Interviewer: The target is a DUF1840 domain-containing protein from Sutterellaceae, possibly just one domain of it. Its sequence is: MAVVVFRSKVSGEVIMMRNHVEPVFKEAGIIFHERGAFLAQDLPSIIASLEQVIESIAQSEVPEDEDEAKEKPAMLASVAIKTRFYALLKLLRKASDKGVNVHWEPLT

The starting design is a 63-residue minibinder: SEEEVKEIEKLLEEIDKLLEKLRKMGDPELDEFIFDVYYFVGTKGKSIEELKAIAKALKEALQ

The predicted pose of the binder on its target:
Amino acid sequence: MAVVVFRSKVSGEVIMMRNHVEPVFKEAGIIFHERGAFLAQDLPSIIASLEQVIESIAQSEVPEDEDEAKEKPAMLASVAIKTRFYALLKLLRKASDKGVNVHWEPLT
Amino acid sequence: SEEEVKEIEKLLEEIDKLLEKLRKMGDPELDEFIFDVYYFVGTKGKSIEELKAIAKALKEALQ
């Protein structure tokens, strides 16, 4: 499935493309099966790990020199990393603040 | 339906590519628009009709 949906009881769902989530979760040490869950008690450490990976990727972004960007496709994809993950981090932070679990599953 | 899910996934892939083309134009006046479209699509834009309208607007912005 090309798309994943993140859900919690305290906020609206967040829809993301799996190919954008998978490499970030892998770097953060998060197992990303087709469906899964984060327990509320684990959310602070999960958020910290994701924020660290996202910030590291964003800081290693190639300057907006078009020639350099074309030579590093993976780095070009990471230019939008903070934008792509904004809604997910907001969902996770609210779930952590309210002490609820988060889960993900394929779009249905 | 399964058909609707496949169409939504296809539209989302198309919109992502259009947003990347728009971002590569490097026009800072579009930065907030690009963010707003990405955020809307990820949180509210599940209607096929809304996604089609967004794709059309992005194509028009690219000329």
């Amino acid at each position: 499935m090309a798309v994943v949906v993140f859900r919690s009881k305290v906020s609206g769902e967040v829809i993301m493309m799996r190919n954008h989530v998978e490499p970030v979760f892998k770097e953060a040490g998060i197992i990303f099966h087709e469906r899964g869950a984060f327990l509320a008690q684990d959310l602070p450490s999960i958020i910290a790990s994701l924020e660290q990976v996202i910030e590291s990727i964003a800081q290693s972004e190639v300057p907006e020199d078009e020639d350099e960007a074309k030579e590093k496709p993976a780095m070009l994809a990471s230019v939008a990393i903070k934008t792509r993950f904004y809604a997910l981090l907001k969902l996770l932070r609210k779930a952590s603040d309210k002490g609820v679990n988060v889960h993900w599953e394929p779009l249905t | 339906s399964e058909e609707e899910v496949k169409e939504i996934e296809k539209l989302l892939e198309e919109i992502d590519k259009l947003l990347e083309k728009l971002r590569k134009m490097g026009d800072p006046e579009l930065d907030e628009f690009i963010f707003d479209v990405y955020y809307f699509v990820g949180t509210k834009g599940k209607s096929i009709e809304e996604l089609k309208a967004i794709a059309k607007a992005l194509k028009e912005a690219l000329q």

Where does it sit?

Designer: Its first two helices lie against the target's strands around V3 and I15, its helical face around T83 and R84, and its chain ends. The structures and effects on binding discussed here are predictions, not measurements.

Interviewer: The first candidate makes E9Y and L12P. Binder E9 touches target A2 and V3, and L12 touches V3. What is the impact?

Designer: Predicted binding strength drops sharply, with no reliable placement on the target. Proline probably disrupts the first helix, though tyrosine may contribute.

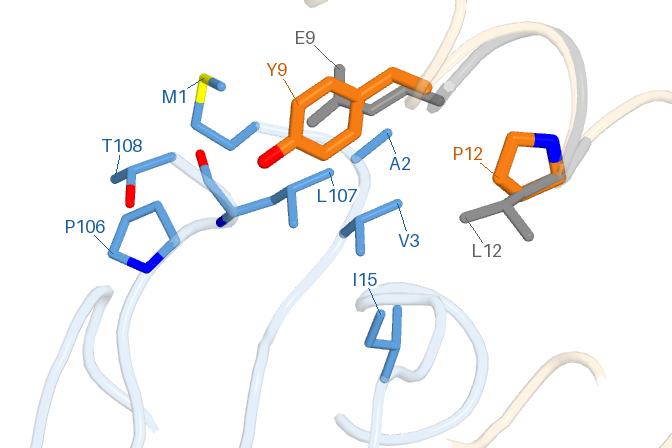
E9Y and L12P overlaid on the earlier complex near target A2 and V3, with old side chains gray, new ones orange and target residues blue. Throughout, dashed lines are the polar contacts of just the one model drawn; a bond that most other predictions lack is treated as absent in the text.

Interviewer: Binder Y39 rests on target Y86 and A87, while K46 touches I15 and forms a salt bridge with target E13. Does Y39L with K46D bind more tightly?

Designer: No, far less tightly in the prediction, and its position becomes uncertain. Aspartate would repel target E13, and leucine removes an aromatic ring; either could matter.

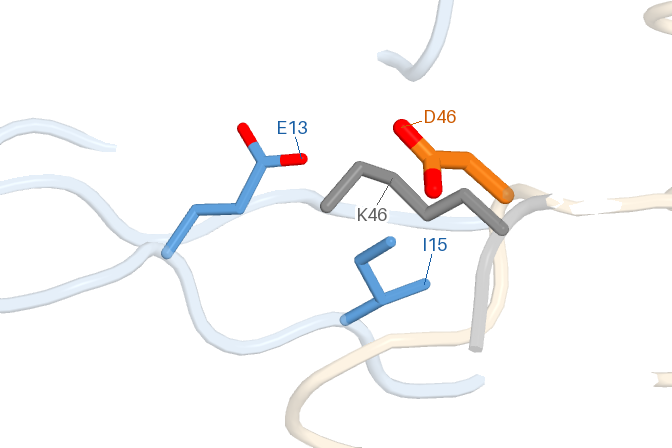
K46D beside target E13 and I15.

Interviewer: A61L changes a third-helix residue with no lasting target contact. Is binding preserved, improved or reduced?

Designer: Preserved, as modelled. Leucine also stays clear of the target, so we keep the starting design.

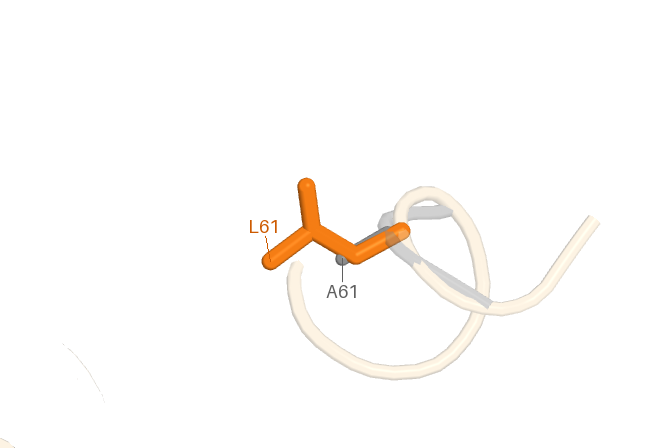
A61L, with no target residue nearby.

Interviewer: Binder E13 lies against target M17, and R23 grazes target L76. After E13I and R23E, how well does it bind?

Designer: Probably better, and this becomes the current lead. I13 touches target A2, while E23 takes over salt bridging to target R84 from binder D16 and E20. Binder K46 also nears the similarly charged target R7. Charge complementarity at 23 and nonpolar packing at 13 are both plausible explanations.

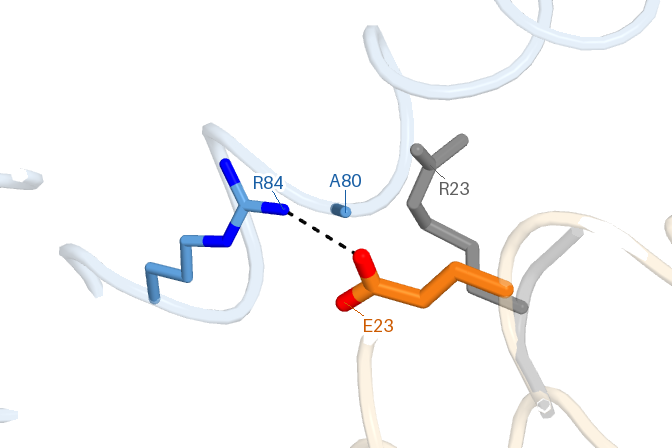
R23E near target A80 and R84.

Interviewer: In that lead, D16 touches target M17 and hydrogen bonds to H20; Y39 also hydrogen bonds to target K90. Do D16N and Y39D compromise binding?

Designer: Yes, predicted binding is severely compromised. N16 keeps M17 but loses the H20 bond, and D39 has no lasting contact. Losing tyrosine's broad surface probably hurts, though the changes aren't separated.

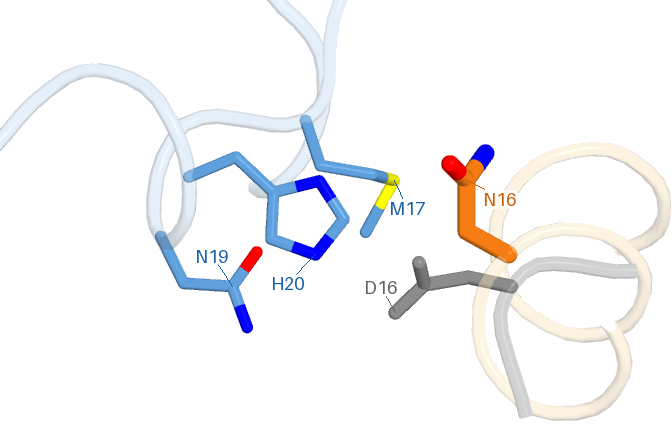
D16N near target M17 and H20.

Interviewer: Next come E9D and Y39F. E9 hydrogen bonds to the backbone of target A2 and V3, and Y39 contacts target Y86, A87 and K90. What happens?

Designer: Computed binding strength decreases greatly. D9 keeps those backbone bonds, and F39 keeps the packing but cannot hydrogen bond to K90. The missing hydroxyl or the shorter acid may be responsible, although the contacts look too similar to explain so large a drop.

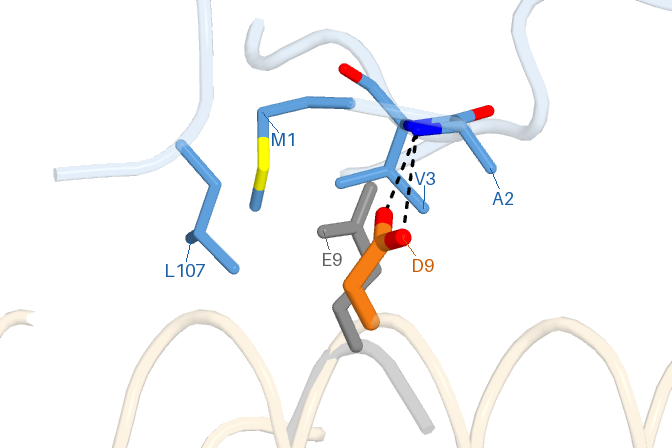
E9D near target M1, A2 and V3.

Interviewer: K10, in the first helix, makes no consistent target contact. Does K10R bind more tightly than the current lead?

Designer: No, about as tightly by prediction. Arginine keeps the charge and likewise finds no partner, so K10 stays.

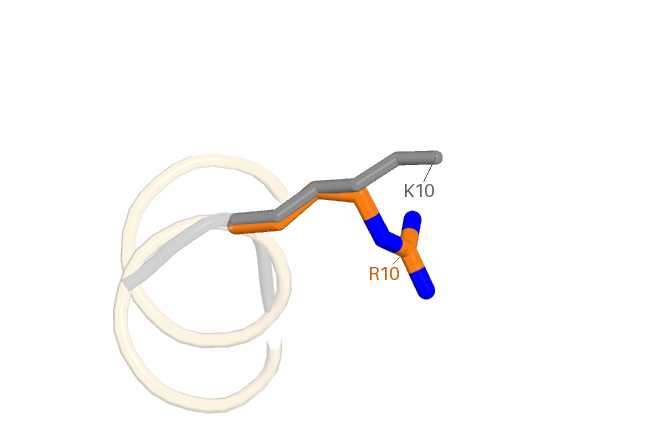
K10R, with no target residue in range.

Interviewer: Binder V41 brushes target I15, and G42 shares a backbone hydrogen bond with it. How does binding fare with V41Y and G42M?

Designer: It is predicted to be reduced. Y41 makes no lasting contact, and M42 only skims target I15 and M17. The backbone bond disappears, as do those from binder E9. Added bulk probably holds the helix off the strand.

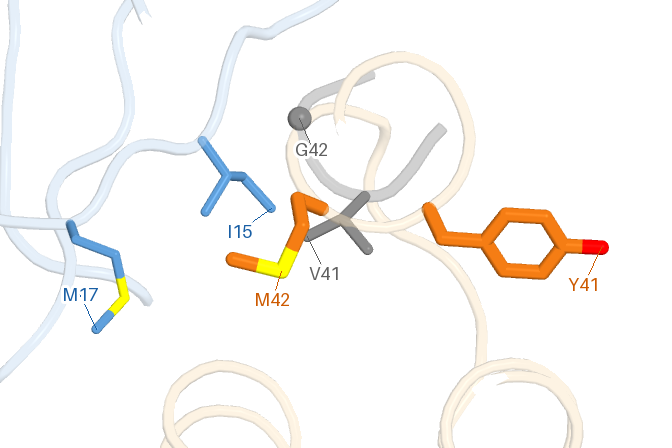
V41Y and G42M near target I15 and M17.

Interviewer: Binder V5 sits against target L107 and T108. How well does V5A bind?

Designer: Probably about as well as before. Alanine only grazes them, and binder E9 loses some contact, suggesting this packing contributes little. We retain valine.

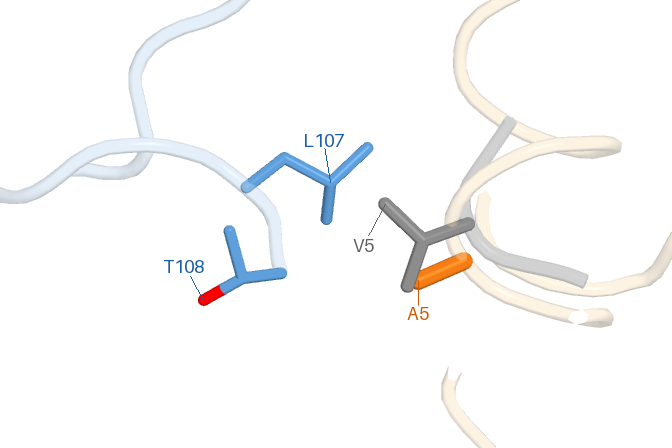
V5A beside target L107 and T108.

Interviewer: Binder Y38 lies on target T83 and R84, hydrogen bonding to the latter, and Y39 contacts Y86, A87 and K90. Do Y38R and Y39V compromise binding?

Designer: Yes, heavily, in the prediction. R38 keeps the packing but brings positive charge beside R84, while V39 hardly reaches Y86. Repulsion and lost aromatic coverage could both contribute.

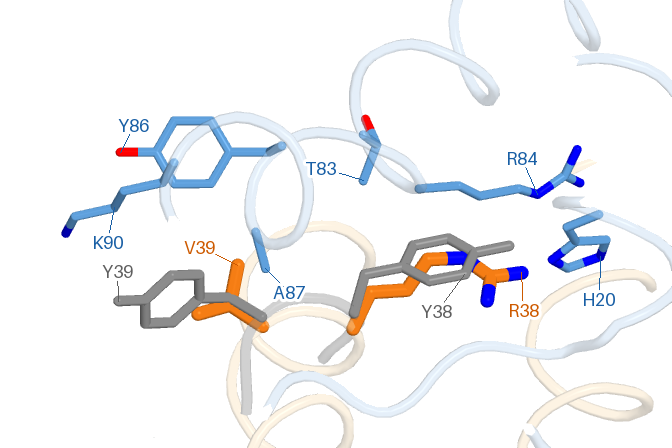
Y38R and Y39V near target T83, R84, Y86 and A87.

Interviewer: Binder I13 touches target A2, and T43 brushes target E13 and A87. What is the effect of I13M with T43R?

Designer: Expected binding strength falls steeply, and no dependable arrangement emerges. Arginine may be too large there, but without contacts that is a guess.

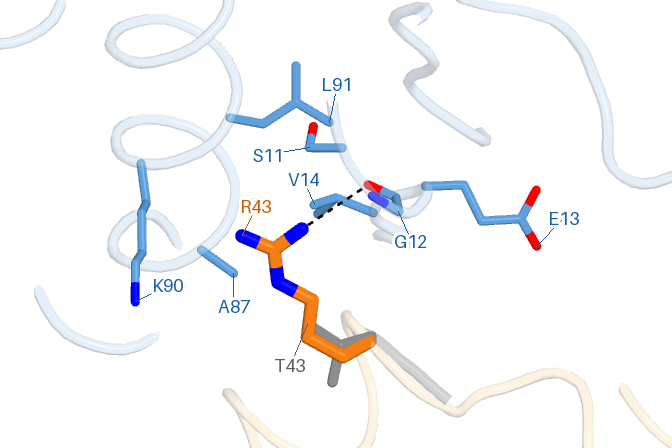
T43R near target E13, A87 and K90.

Interviewer: Y38N and G42A alter the tyrosine on target T83 and R84 and the glycine bonded to target I15. Is binding tighter?

Designer: Yes, it is modelled as tighter, making this the current lead. N38 touches only T83, and A42 keeps the backbone bond. Binder E9 loses its backbone bonds, so the contacts don't explain the gain. Alanine may stabilize the helix, but neither change is isolated.

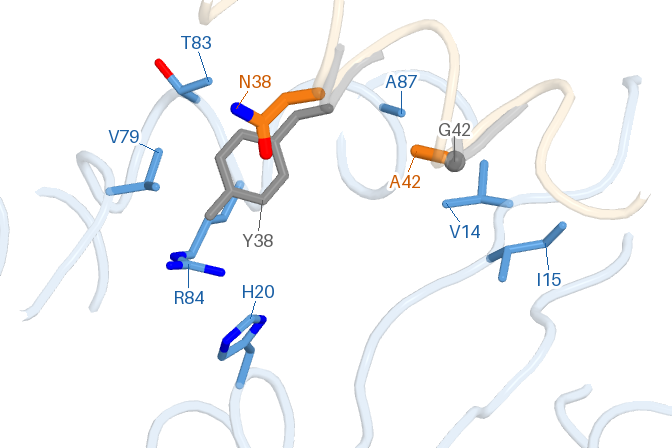
Y38N and G42A near target I15, T83 and R84.

Interviewer: Now L19 grazes target V79, while E23 touches it and hydrogen bonds to its backbone. Do L19Y and E23P preserve, improve or reduce binding?

Designer: Predicted binding is greatly reduced, with no trustworthy docking. Proline removes the acid and probably distorts the helix; tyrosine may also crowd the site.

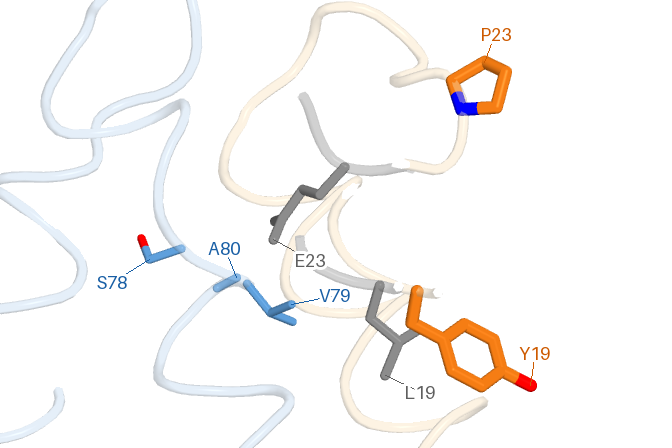
L19Y and E23P overlaid on the earlier complex near target V79 and A80.

Interviewer: A42 holds the backbone bond to target I15. After A42V, how well does it bind?

Designer: Probably less well. Valine keeps the bond and adds packing on I15, but binder D16 loses its bond to target H20, and K46 leaves target L107. A branched side chain likely fits this close approach poorly, and valine favors helices less than alanine does.

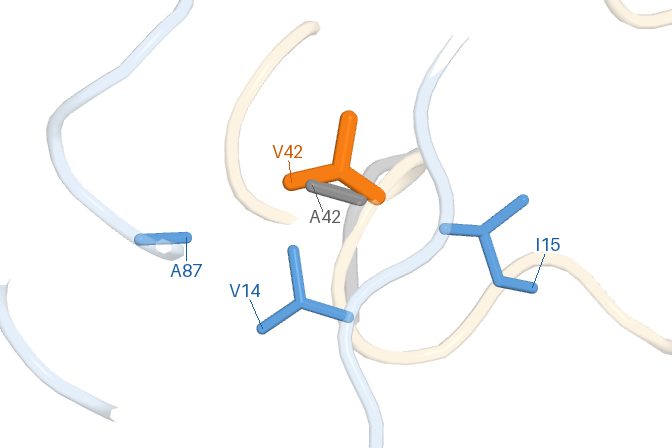
A42V near target V14, I15 and A87.

Interviewer: Binder E9 and L12 both rest on target V3. Do E9D and L12I compromise binding?

Designer: Yes, modelled binding suffers badly. The binder shifts: D9 meets target T108, I12 touches V3 and I15, and binder I8 and K46 lose target L107. This patch seems sensitive to side-chain length or branching.

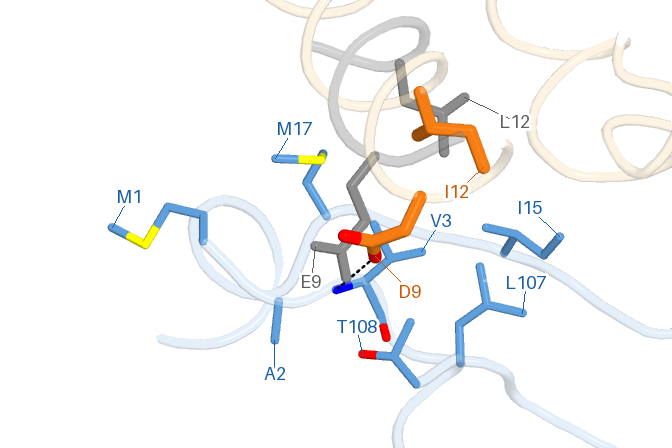
E9D and L12I near target V3, I15 and T108.

Interviewer: Binder K24 touches target L76, and N38 touches T83. What do K24P and N38Q do?

Designer: Computed binding strength decreases. Q38 still reaches T83, whereas P24 loses target contact. Proline may unsettle the end of the helix, though glutamine could share the cost.

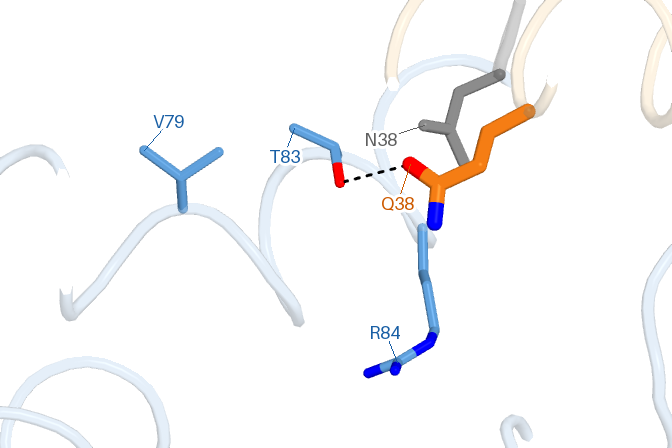
N38Q near target V79, T83 and R84.

Interviewer: E23R and A42G restore starting residues where the lead bonds to the backbone of target V79 and I15. Does that bind more tightly?

Designer: No, far less tightly, as predicted. G42 keeps its bond, while R23 lies on target L76 and A80, near positive R84. Repulsion would fit the earlier gain with R23E, but glycine's flexibility may matter too.

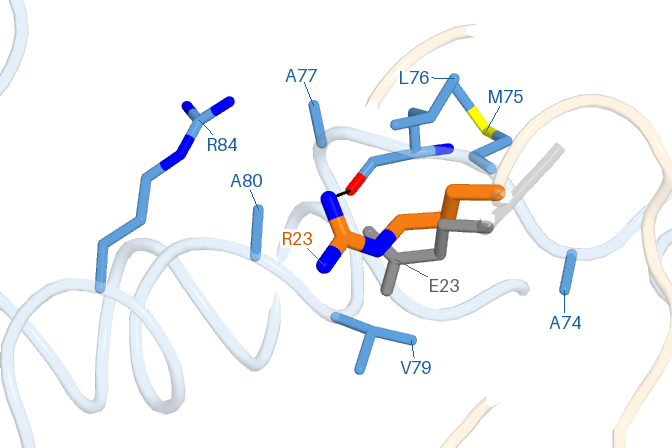
E23R near target L76, A80 and R84.

Interviewer: In the current lead, I13 contacts target M17 and L19 skims V79. Is binding preserved with I13A and L19H?

Designer: It is expected to be much reduced, and the binder has no clear placement. Both changes give up hydrophobic surface, which may weaken the first helix's packing.

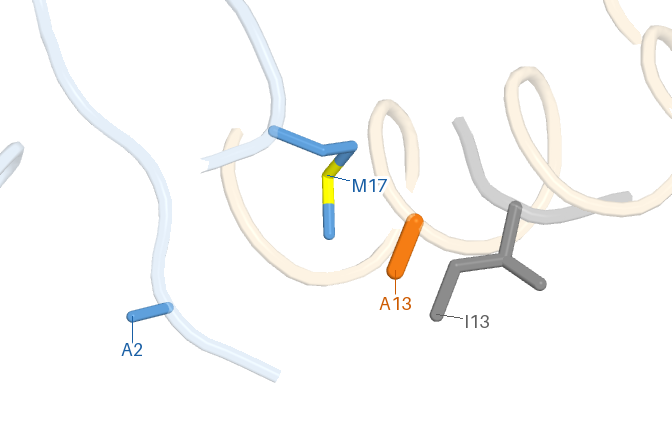
I13A near target A2 and M17.

Interviewer: K46, in a binder loop, pairs with target E13, touches I15 and L107, and sits near R7. After K46R, how well does it bind?

Designer: Probably better, so it becomes the current lead. R46 keeps the salt bridge and I15 contact and, despite remaining near R7, adds a hydrogen bond to the backbone of target T108. Binder E9 regains its backbone bonds. Arginine's reach and extra hydrogen-bond donors likely help.

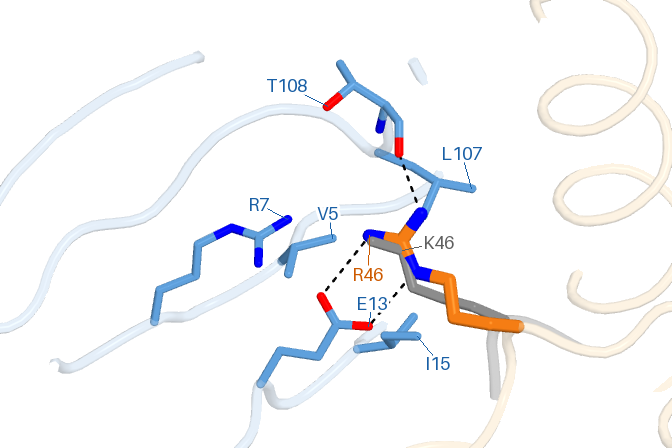
K46R near target R7, E13, I15 and T108.

Interviewer: Which design is best overall?

Designer: That one, carrying E13I, R23E, Y38N, G42A and K46R. It is predicted to bind far better than the start, with a confidently modelled interface: SEEEVKEIEKLLIEIDKLLEKLEKMGDPELDEFIFDVNYFVATKGRSIEELKAIAKALKEALQ

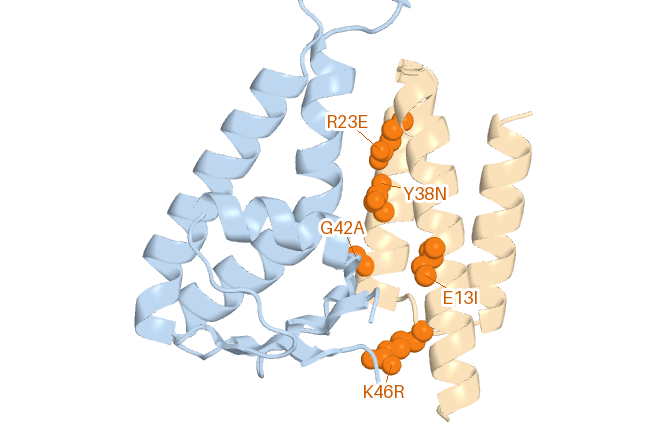
The final complex, with the target pale blue, the binder pale orange and changed side chains as orange spheres.

Interviewer: What does this target want from a binder?

Designer: Along the first helix, the predictions favor glutamate at 9 and leucine at 12 against target V3, isoleucine at 13 near A2 and M17, aspartate at 16 for H20, and an acid at 23 for R84. Along the second, they favor keeping F35 on target T83 and Y86, asparagine at 38, tyrosine at 39 for Y86, A87 and K90, and a small residue at 42, where the backbone meets I15. Arginine at 46 suits target E13 and T108. Binder positions 5, 10 and 61 tolerate the changes tried.

The predictions disfavor prolines in the first helix, positive charge facing target R84, bulk at 42 and replacing Y39. Most of these preferences come from paired changes; only arginine over lysine at 46 and alanine over valine at 42 are isolated.